# Substitutions in an antibody Fv against the protease Prp

A phenylalanine on a loop marks one end of the site addressed here on Prp, a ribosomal processing cysteine protease from Lachnospiraceae. All structures and binding effects are computed, not measured, and may be mistaken.

Target sequence: MIRVTVTKHHGTYTQLVCDGHAGFAEYGSDIVCAACSMLILNTINGLDAITHTKMDVQSEESGHIEVTFREELNDREMVLLDAMILGLTQVRKEYGNSYLKFYIKEV

Starting Fv: VH: QVQLVQSGAEVKKPGSSVKVSCKASGGTFRDSVLSWVRQAPGQGLEWMGGIIVRYGTTNYAQKFQGRVTITADESTSTAYMELSSLRSEDTAVYYCARGIPLMDPVQALAVWGQGTMVTVSS VL: QSVLTQPPSVSGAPGQRVTISCTGGNSNIGGYLIAHWYQQLPGAAPKLLIYGNIIRLSGVPDRFSGSQSGTSASLAITGLQADDEADYYCQSYDYSLNTAFFGGGTQLTVL

Backbone model:
């Protein structure tokens, strides 16, 4: 099961935390883990390569990823993250909470 | 955290087989995706194959298809790689490695065993 | 066919910046390269530094960084130190074959 937490402050995202578990959902659901992994990875790469976002990325061998945005995100950066959230929401809706738990925190 | 400990060095004759073990400690073995990677002396890294432990599902590089068998035993938290019909070109260090869970199947190999030297000589 | 091309060697003086390139063919998704980078010190097992082009593992110094453009990825090392002298490998995954594959490796020499 994958857990994704996105933190907002005054309408912009400030942090993304992803936790993946080793081993995947039951037979035939590898596509859920692959979809979530690619959505998250593509967004982090897009923020780096396209918008050159000032962010700190911490990662552990366990699969824990923590992204902290150093400055308030602009509209282009917010669109990239909103697109990731849209995709993850659709994965959760299609396959249920058993494979993806997704949280948005307001602070 | 996760550690991978491999069996000791082996000397084999051409035509024989070798079976290398990789014992995992820490973390959940059943949730692991494990790869085997070899390195001939003075050469680069070569991916041989991998196993999804939970399902026993294997994938092998085409070069090794038919000669390599990768297995896992959950009761002992141990994976095995068996290479048959050994040749002198199979002389190499054999590594087991564990993938990052979130990046499976992209196979970024975060934790490595110490390596097992296999020497094939007559 | 999945091929990752790296320069055989690179060198730099202490304190300098070096880059190591990794160029893939069209064996990845749409020619878009997702690369992982390993350091192998003499006599040691490989160590993962960076995965997914840019994600640095905890404990890896921030003078190691990754980047990607098209079918090419790069590992940059700034503030070069004697201890950085090692072999460096890029690695990617072929989704059509479900196989991993490595570049040929790059020997970094610190002068």
């Amino acid at each position: 099961m994958i857990r994704v937490t996105v933190t907002k402050h005054h309408g912009t995202y400030t942090q993304l935390v992803c936790d993946g578990h080793a081993g995947f959902a039951e037979y035939g659901s590898d596509i859920v883990c692959a979809a979530c992994s690619m959505l998250i990875l593509n967004t982090i790469n897009g923020l780096d390569a396209i918008t050159h976002t000032k962010m700190d990325v911490q990662s552990e061998e366990s699969g824990h990823i923590e992204v902290t945005f150093r400055e308030e995100l602009n509209d282009r950066e917010m669109v990239l993250l909103d697109a990731m959230i849209l995709g993850l929401t659709q994965v959760r809706k299609e396959y249920g909470n058993s494979y993806l738990k997704f949280y948005i925190k307001e602070v | 955290q996760v550690q991978l400990v491999q069996s000791g060095a082996e000397v084999k004759k051409p035509g024989s087989s070798v079976k290398v073990s990789c014992k995992a400690s820490g973390g959940t073995f059943r949730d692991s995706v494990l790869s085997w990677v070899r390195q001939a002396p003075g050469q680069g890294l070569e991916w041989m194959g991998g196993i999804i432990v939970r399902y026993g599902t294997t994938n092998y590089a085409q070069k090794f298809q038919g000669r390599v068998t990768i297995t896992a035993d959950e009761s002992t938290s141990t994976a095995y790689m068996e290479l048959s019909s050994l040749r002198s070109e199979d002389t190499a260090v054999y590594y087991c490695a564990r993938g990052i869970p979130l990046m499976d199947p992209v196979q970024a190999l975060a934790v490595w065993g110490q390596g097992t030297m296999v020497t094939v000589s007559s | 066919q999945s091929v990752l091309t790296q320069p055989p060697s690179v060198s730099g003086a202490p304190g300098q910046r070096v880059t190591i390139s990794c160029t893939g063919g069209n064996s990845n998704i749409g020619g878009y390269l997702i690369a992982h980078w390993y350091q192998q010190l003499p006599g040691a097992a490989p160590k993962l530094l960076i995965y997914g082009n840019i994600i640095r593992l905890s404990g890896v110094p921030d003078r190691f960084s990754g980047s990607q453009s098209g079918t090419s990825a790069s590992l940059a090392i700034t503030g070069l130190q004697a201890d950085d002298e090692a072999d460096y490998y890029c690695q990617s995954y072929d989704y059509s074959l479900n196989t991993a594959f490595f570049g040929g490796g790059t020997q970094l020499t610190v002068l």

Numbering is sequential along each chain. Binder residues are marked heavy or light, and unmarked residues belong to the target. Each mutant is built on and compared with the reference, the best design so far.

At the start, heavy CDR-H2 meets the F24 loop, and heavy CDR-H3 reaches I2, A34, S37 and E61. Light CDR-L2 lies across the helix bearing I44 and N45 and the strand bearing S59.

## 1. Heavy P105K and light I54F

Modeling suggests that heavy P105K with light I54F greatly loosens binding. In the reference, heavy P105 rests on A34 and light I54 on I44 and D48. The mutant has no reliable pose, so the added charge, the lost proline rigidity and the bulkier ring all remain possible causes.

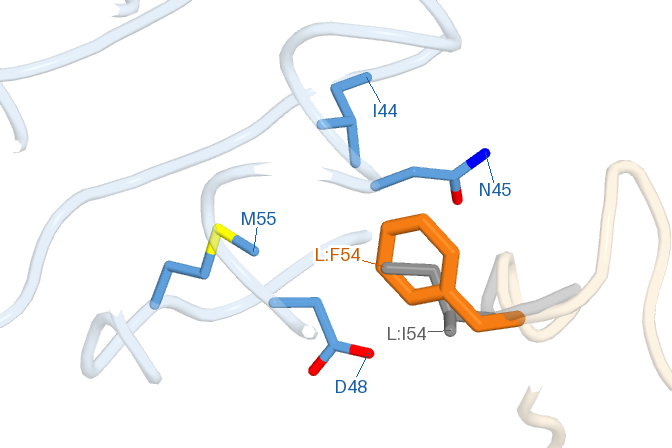
Light I54F near target I44, N45 and D48, with the old side chain gray, the new one orange and target residues blue. The close-ups each come from a single predicted structure, whose polar contacts are dashed; only those that persist from model to model count as bonds in the text.

## 2. Heavy D31N, light Y32R and light I34S

After heavy D31N, light Y32R and light I34S, the binder is expected to bind far more loosely. Heavy D31 has no stable contact, light Y32 grazes N42, and light I34 lies against L41. The mutant cannot be placed with confidence. A small, polar serine may cover L41 poorly, though its effect is not isolated.

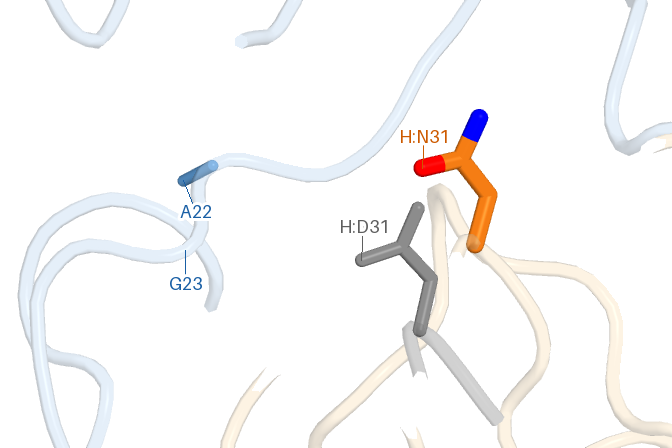
Heavy D31N beside target A22 and G23.

## 3. Light Y51L, G52I and I55Q

The predicted effect of light Y51L, G52I and I55Q is a sharp reduction in binding. Light Y51 hydrogen-bonds to S59, the light G52 backbone bonds to N45, and light I55 contacts I44 and V57. No dependable pose remains. Removing a hydroxyl, crowding a glycine position and putting an amide against hydrophobic residues could each contribute.

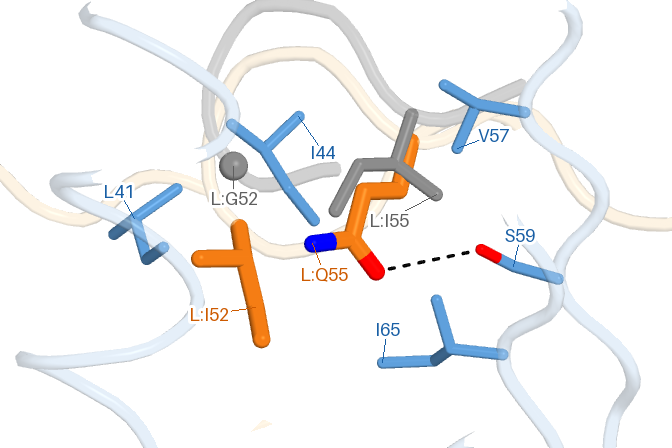
Light I55Q and G52I near target L41, I44, V57 and S59.

## 4. Heavy T58P and L102F

Relative to the reference, heavy T58P with L102F is predicted to bind about the same. Heavy position 58 has no lasting contact in either form. Heavy L102 touches I2 and bonds to S37 through its backbone, whereas the phenylalanine loses that bond and fills a largely hydrophobic pocket including I2, C18, I40 and I65. The broader contact brings no net predicted gain.

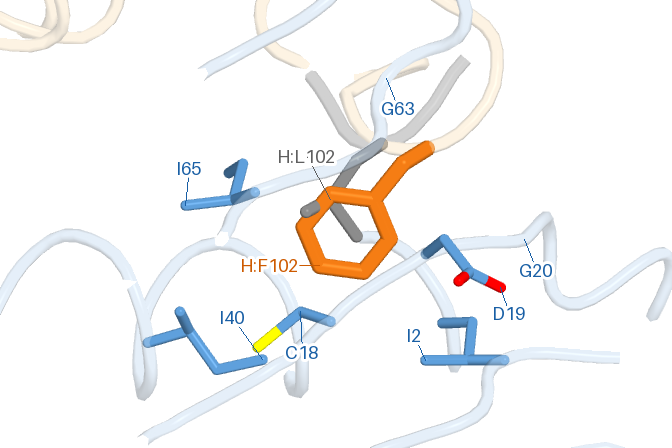
Heavy L102F among target I2, C18, I40 and I65.

## 5. Heavy L102F and V106I

The modeled complex suggests that heavy L102F with V106I leaves binding essentially unchanged. The ring again extends from I2 to I40 and I65. Heavy V106 only brushes M38, and isoleucine adds equally faint contacts with S37 and L41. Light Y32 gains a hydrogen bond to N45, but the starting design remains the reference.

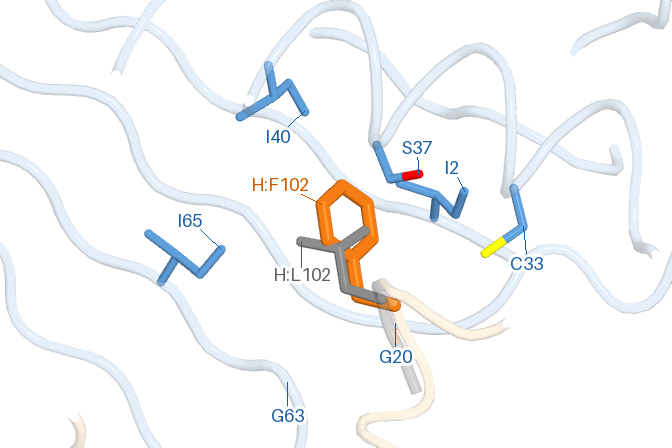
Heavy L102F near target I2, S37, I40 and I65.

## 6. Heavy Y55L and light I54Y

With heavy Y55L and light I54Y, predicted binding is much weaker. Heavy Y55 hydrogen-bonds to the backbone of F24 and A25, which a leucine side chain cannot do. Light position 54 again receives a ring beside I44 and D48. The mutant's pose is uncertain, and either substitution could be responsible.

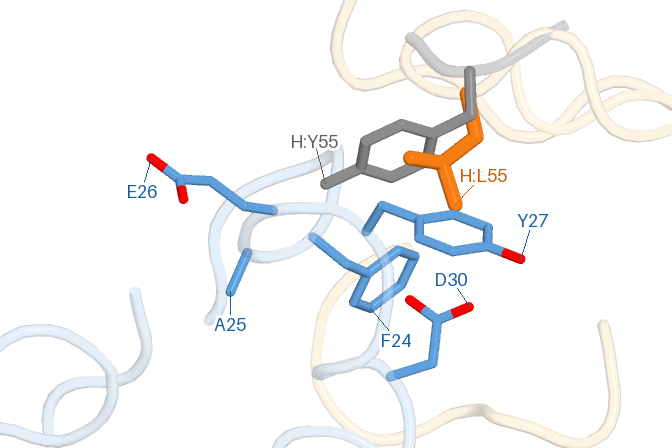
Heavy Y55L, laid onto the earlier design's pose, near target F24, A25, E26 and D30.

## 7. Heavy D104Y, light R56T and light Y95L

Heavy D104Y, light R56T and light Y95L together are expected to reduce binding. Heavy position 104, previously without a stable partner, now lies against D30. Light position 56 stays in marginal contact with V57 and S59, and light position 95 loses its faint touch on M38. These small shifts do not explain the decline.

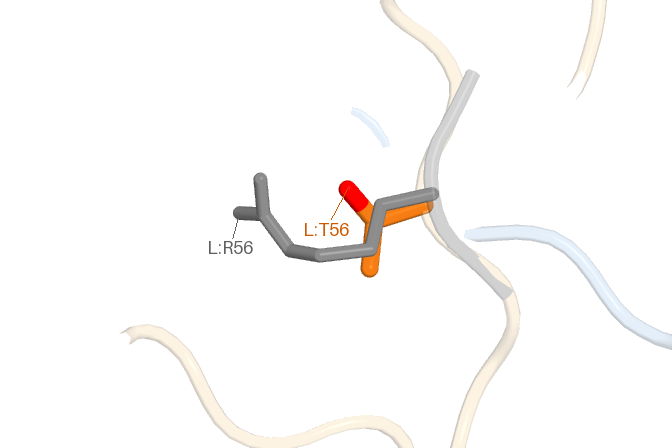
Light R56T, with no target residue close enough to be drawn.

## 8. Heavy I100Q, light I55V and light S58L

The mutant carrying heavy I100Q, light I55V and light S58L is predicted to bind far worse, and it yields no trustworthy pose. In the reference, heavy I100 skims E61 and G63, light I55 covers I44 and V57, and light S58 pairs backbone to backbone with S59. Valine may cover less, and leucine may disturb the pairing.

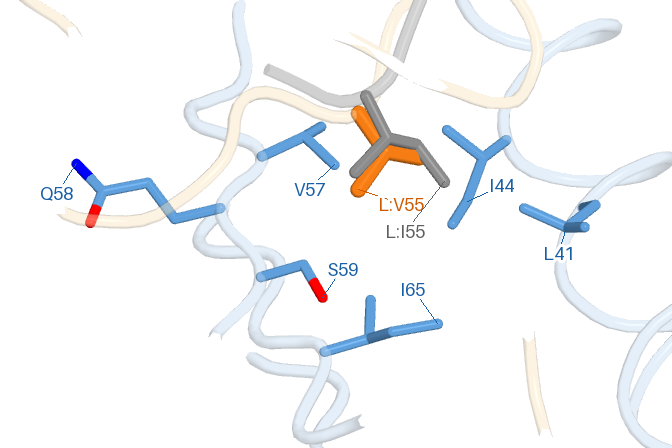
Light I55V near target I44, V57 and S59.

## 9. Heavy L102F, heavy P105F and light L57M

Modeling suggests that heavy L102F, heavy P105F and light L57M tighten binding. Heavy F102 occupies the I2 pocket, and heavy position 105 trades A34 for M38, whose sulfur-containing side chain suits an aromatic ring. Light position 57 keeps E61 but releases S59 and E60. Heavy M103 also reaches I65.

Heavy L102F gave no gain in mutants 4 and 5, so the other substitutions, or the combination, probably matter. All three enter the reference.

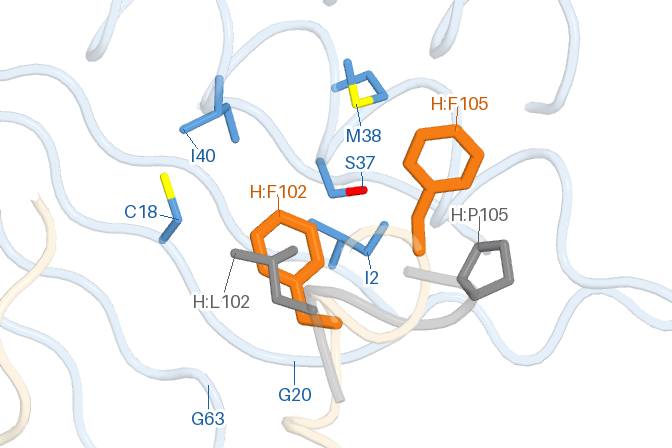
Heavy L102F and P105F near target I2, C18, M38 and I40.

## 10. Heavy F102M and light Y51F

After heavy F102M and light Y51F, the binder is expected to bind much more loosely. The methionine keeps I2 and C18 and regains the backbone bond to S37, but leaves C36, I40 and I65. Light F51 still touches S59 but has no hydroxyl to bond with it. Light G52 and N53 also lose their bonds to N45, which suggests that a disrupted polar network contributes.

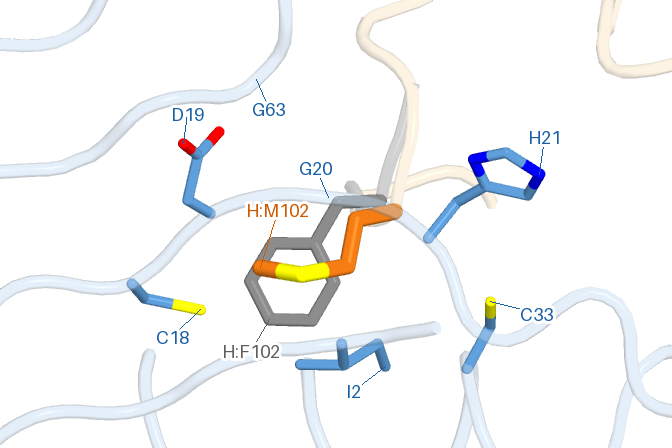
Heavy F102M near target I2, C18, G20 and H21.

## 11. Heavy R54I and light I54V

The predicted effect of heavy R54I with light I54V is improved binding. Heavy R54 only grazes G23, whereas isoleucine settles against F24 and A25, and heavy V33 and D104 also gain contact with F24. The shorter light V54 keeps D48 but releases I44. Better burial of the F24 ring is a plausible cause, although neither substitution is tested alone. Both are carried forward.

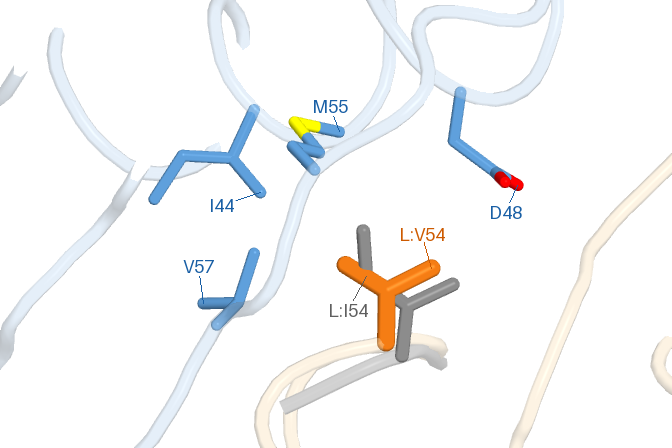
Light I54V beside target I44, D48 and V57.

## 12. Heavy I54L and Y55F

Relative to the reference, heavy I54L with Y55F is predicted to bind worse. The leucine loses the close fit on F24 and only skims A25 and E26. Heavy position 55 gives up its packing and hydrogen bond at F24 and moves to Y27. Both substitutions are conservative, suggesting that this loop is sensitive to branching, a hydroxyl, or both.

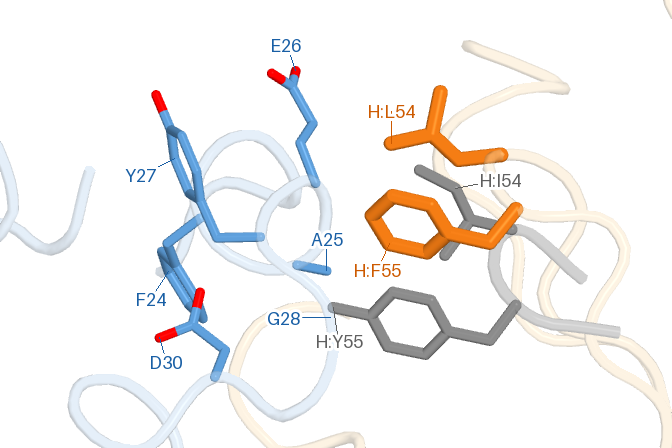
Heavy Y55F and I54L near target F24, A25, E26 and Y27.

## 13. Light V54W and R56H

Modeling suggests that light V54W with R56H severely loosens binding, leaving no credible pose. In the reference, light V54 touches D48, and the light R56 backbone pairs with V57 and S59. Every aromatic tried at light position 54 accompanies a lost pose. This suggests limited room, although each came with another substitution.

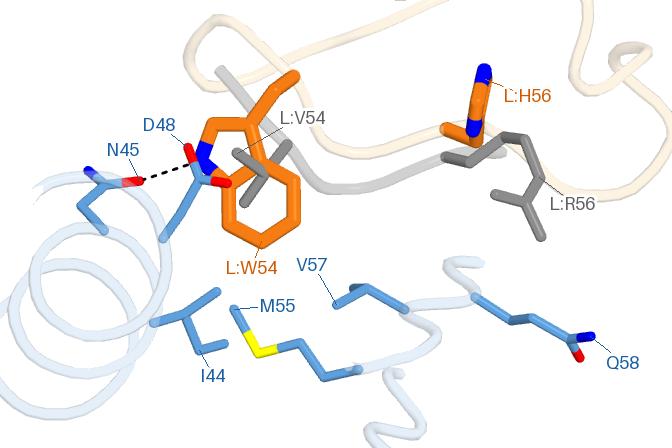
Light V54W and R56H near target I44, D48, V57 and Q58.

## 14. Heavy T58P and G99V

After heavy T58P and G99V, the binder is predicted to bind more tightly. Neither position has a stable target contact before or after. Nearby, heavy I100 gains packing on E61 and G63 and heavy M103 on I40, while heavy D104 leaves F24. Heavy T58P was part of a neutral pair in mutant 4, so the valine may act by shaping CDR-H3, but this is not isolated. Both join the reference.

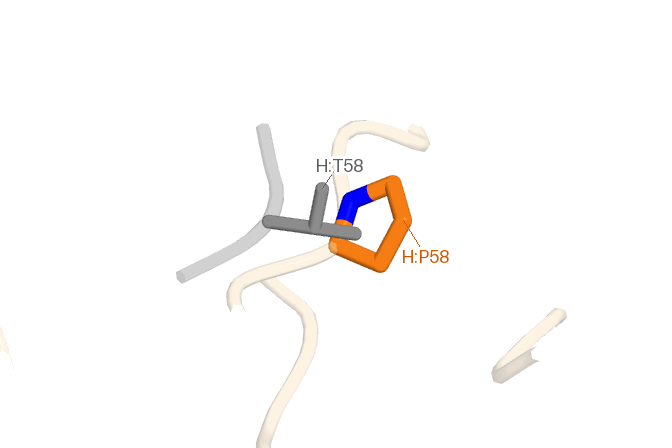
Heavy T58P, with no target residue within drawing range.

## 15. Heavy Y55K and F102V

Heavy Y55K with F102V is predicted to do essentially nothing to binding. Heavy Y55, which now touches F24 and hydrogen-bonds to D30, gives way to a lysine that forms a salt bridge with D30. Heavy V102 abandons the I2 pocket for D19 and G63. The charge pair may offset the lost packing, or the ring may contribute little. The reference is retained.

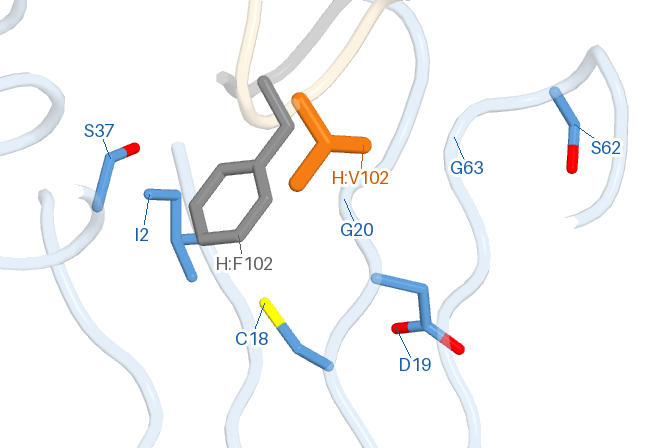
Heavy F102V near target I2, D19 and G63.

## What the target favors

The best design is mutant 14, predicted to bind far better than the start. It carries heavy R54I, T58P, G99V, L102F and P105F, with light I54V and L57M.

Final Fv: VH: QVQLVQSGAEVKKPGSSVKVSCKASGGTFRDSVLSWVRQAPGQGLEWMGGIIVIYGTPNYAQKFQGRVTITADESTSTAYMELSSLRSEDTAVYYCARVIPFMDFVQALAVWGQGTMVTVSS VL: QSVLTQPPSVSGAPGQRVTISCTGGNSNIGGYLIAHWYQQLPGAAPKLLIYGNVIRMSGVPDRFSGSQSGTSASLAITGLQADDEADYYCQSYDYSLNTAFFGGGTQLTVL

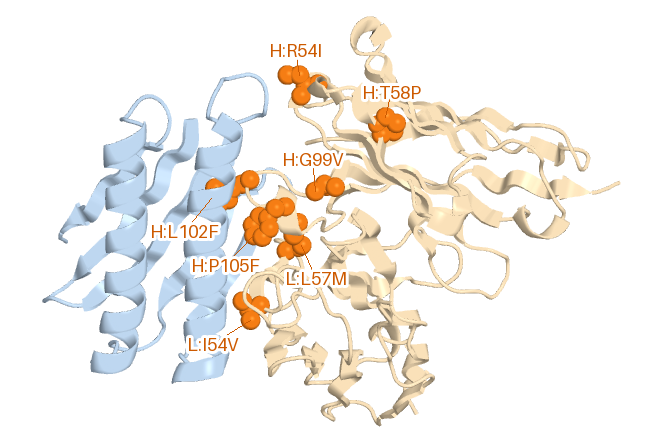
The whole final complex, with the target pale blue, the binder pale orange and side chains that differ from the start as orange spheres.

The predictions favor hydrophobic cover on F24, supplied by heavy V33, I52 and I54, with a side chain at heavy position 55 that can bond to the loop or D30, such as tyrosine or possibly lysine. In CDR-H3, they favor nonpolar heavy M103 and F105 against M38, I40 and L41. Heavy F102 fills the I2 pocket, but comparable designs carry leucine or valine there. Heavy V99 and P58 may help indirectly.

On the light chain, the models favor hydrogen bonds from light G52 and N53 to N45 and from the light Y51 hydroxyl to S59. They also favor backbone pairing of light R56 and S58 with the target strand, and aliphatic residues at light positions 34, 54 and 55.

Aromatics at light position 54, loss of the light Y51 hydroxyl and purely nonpolar residues at heavy position 55 all accompany weaker predicted binding and are best avoided. Because every mutant combines substitutions, these preferences remain inferences.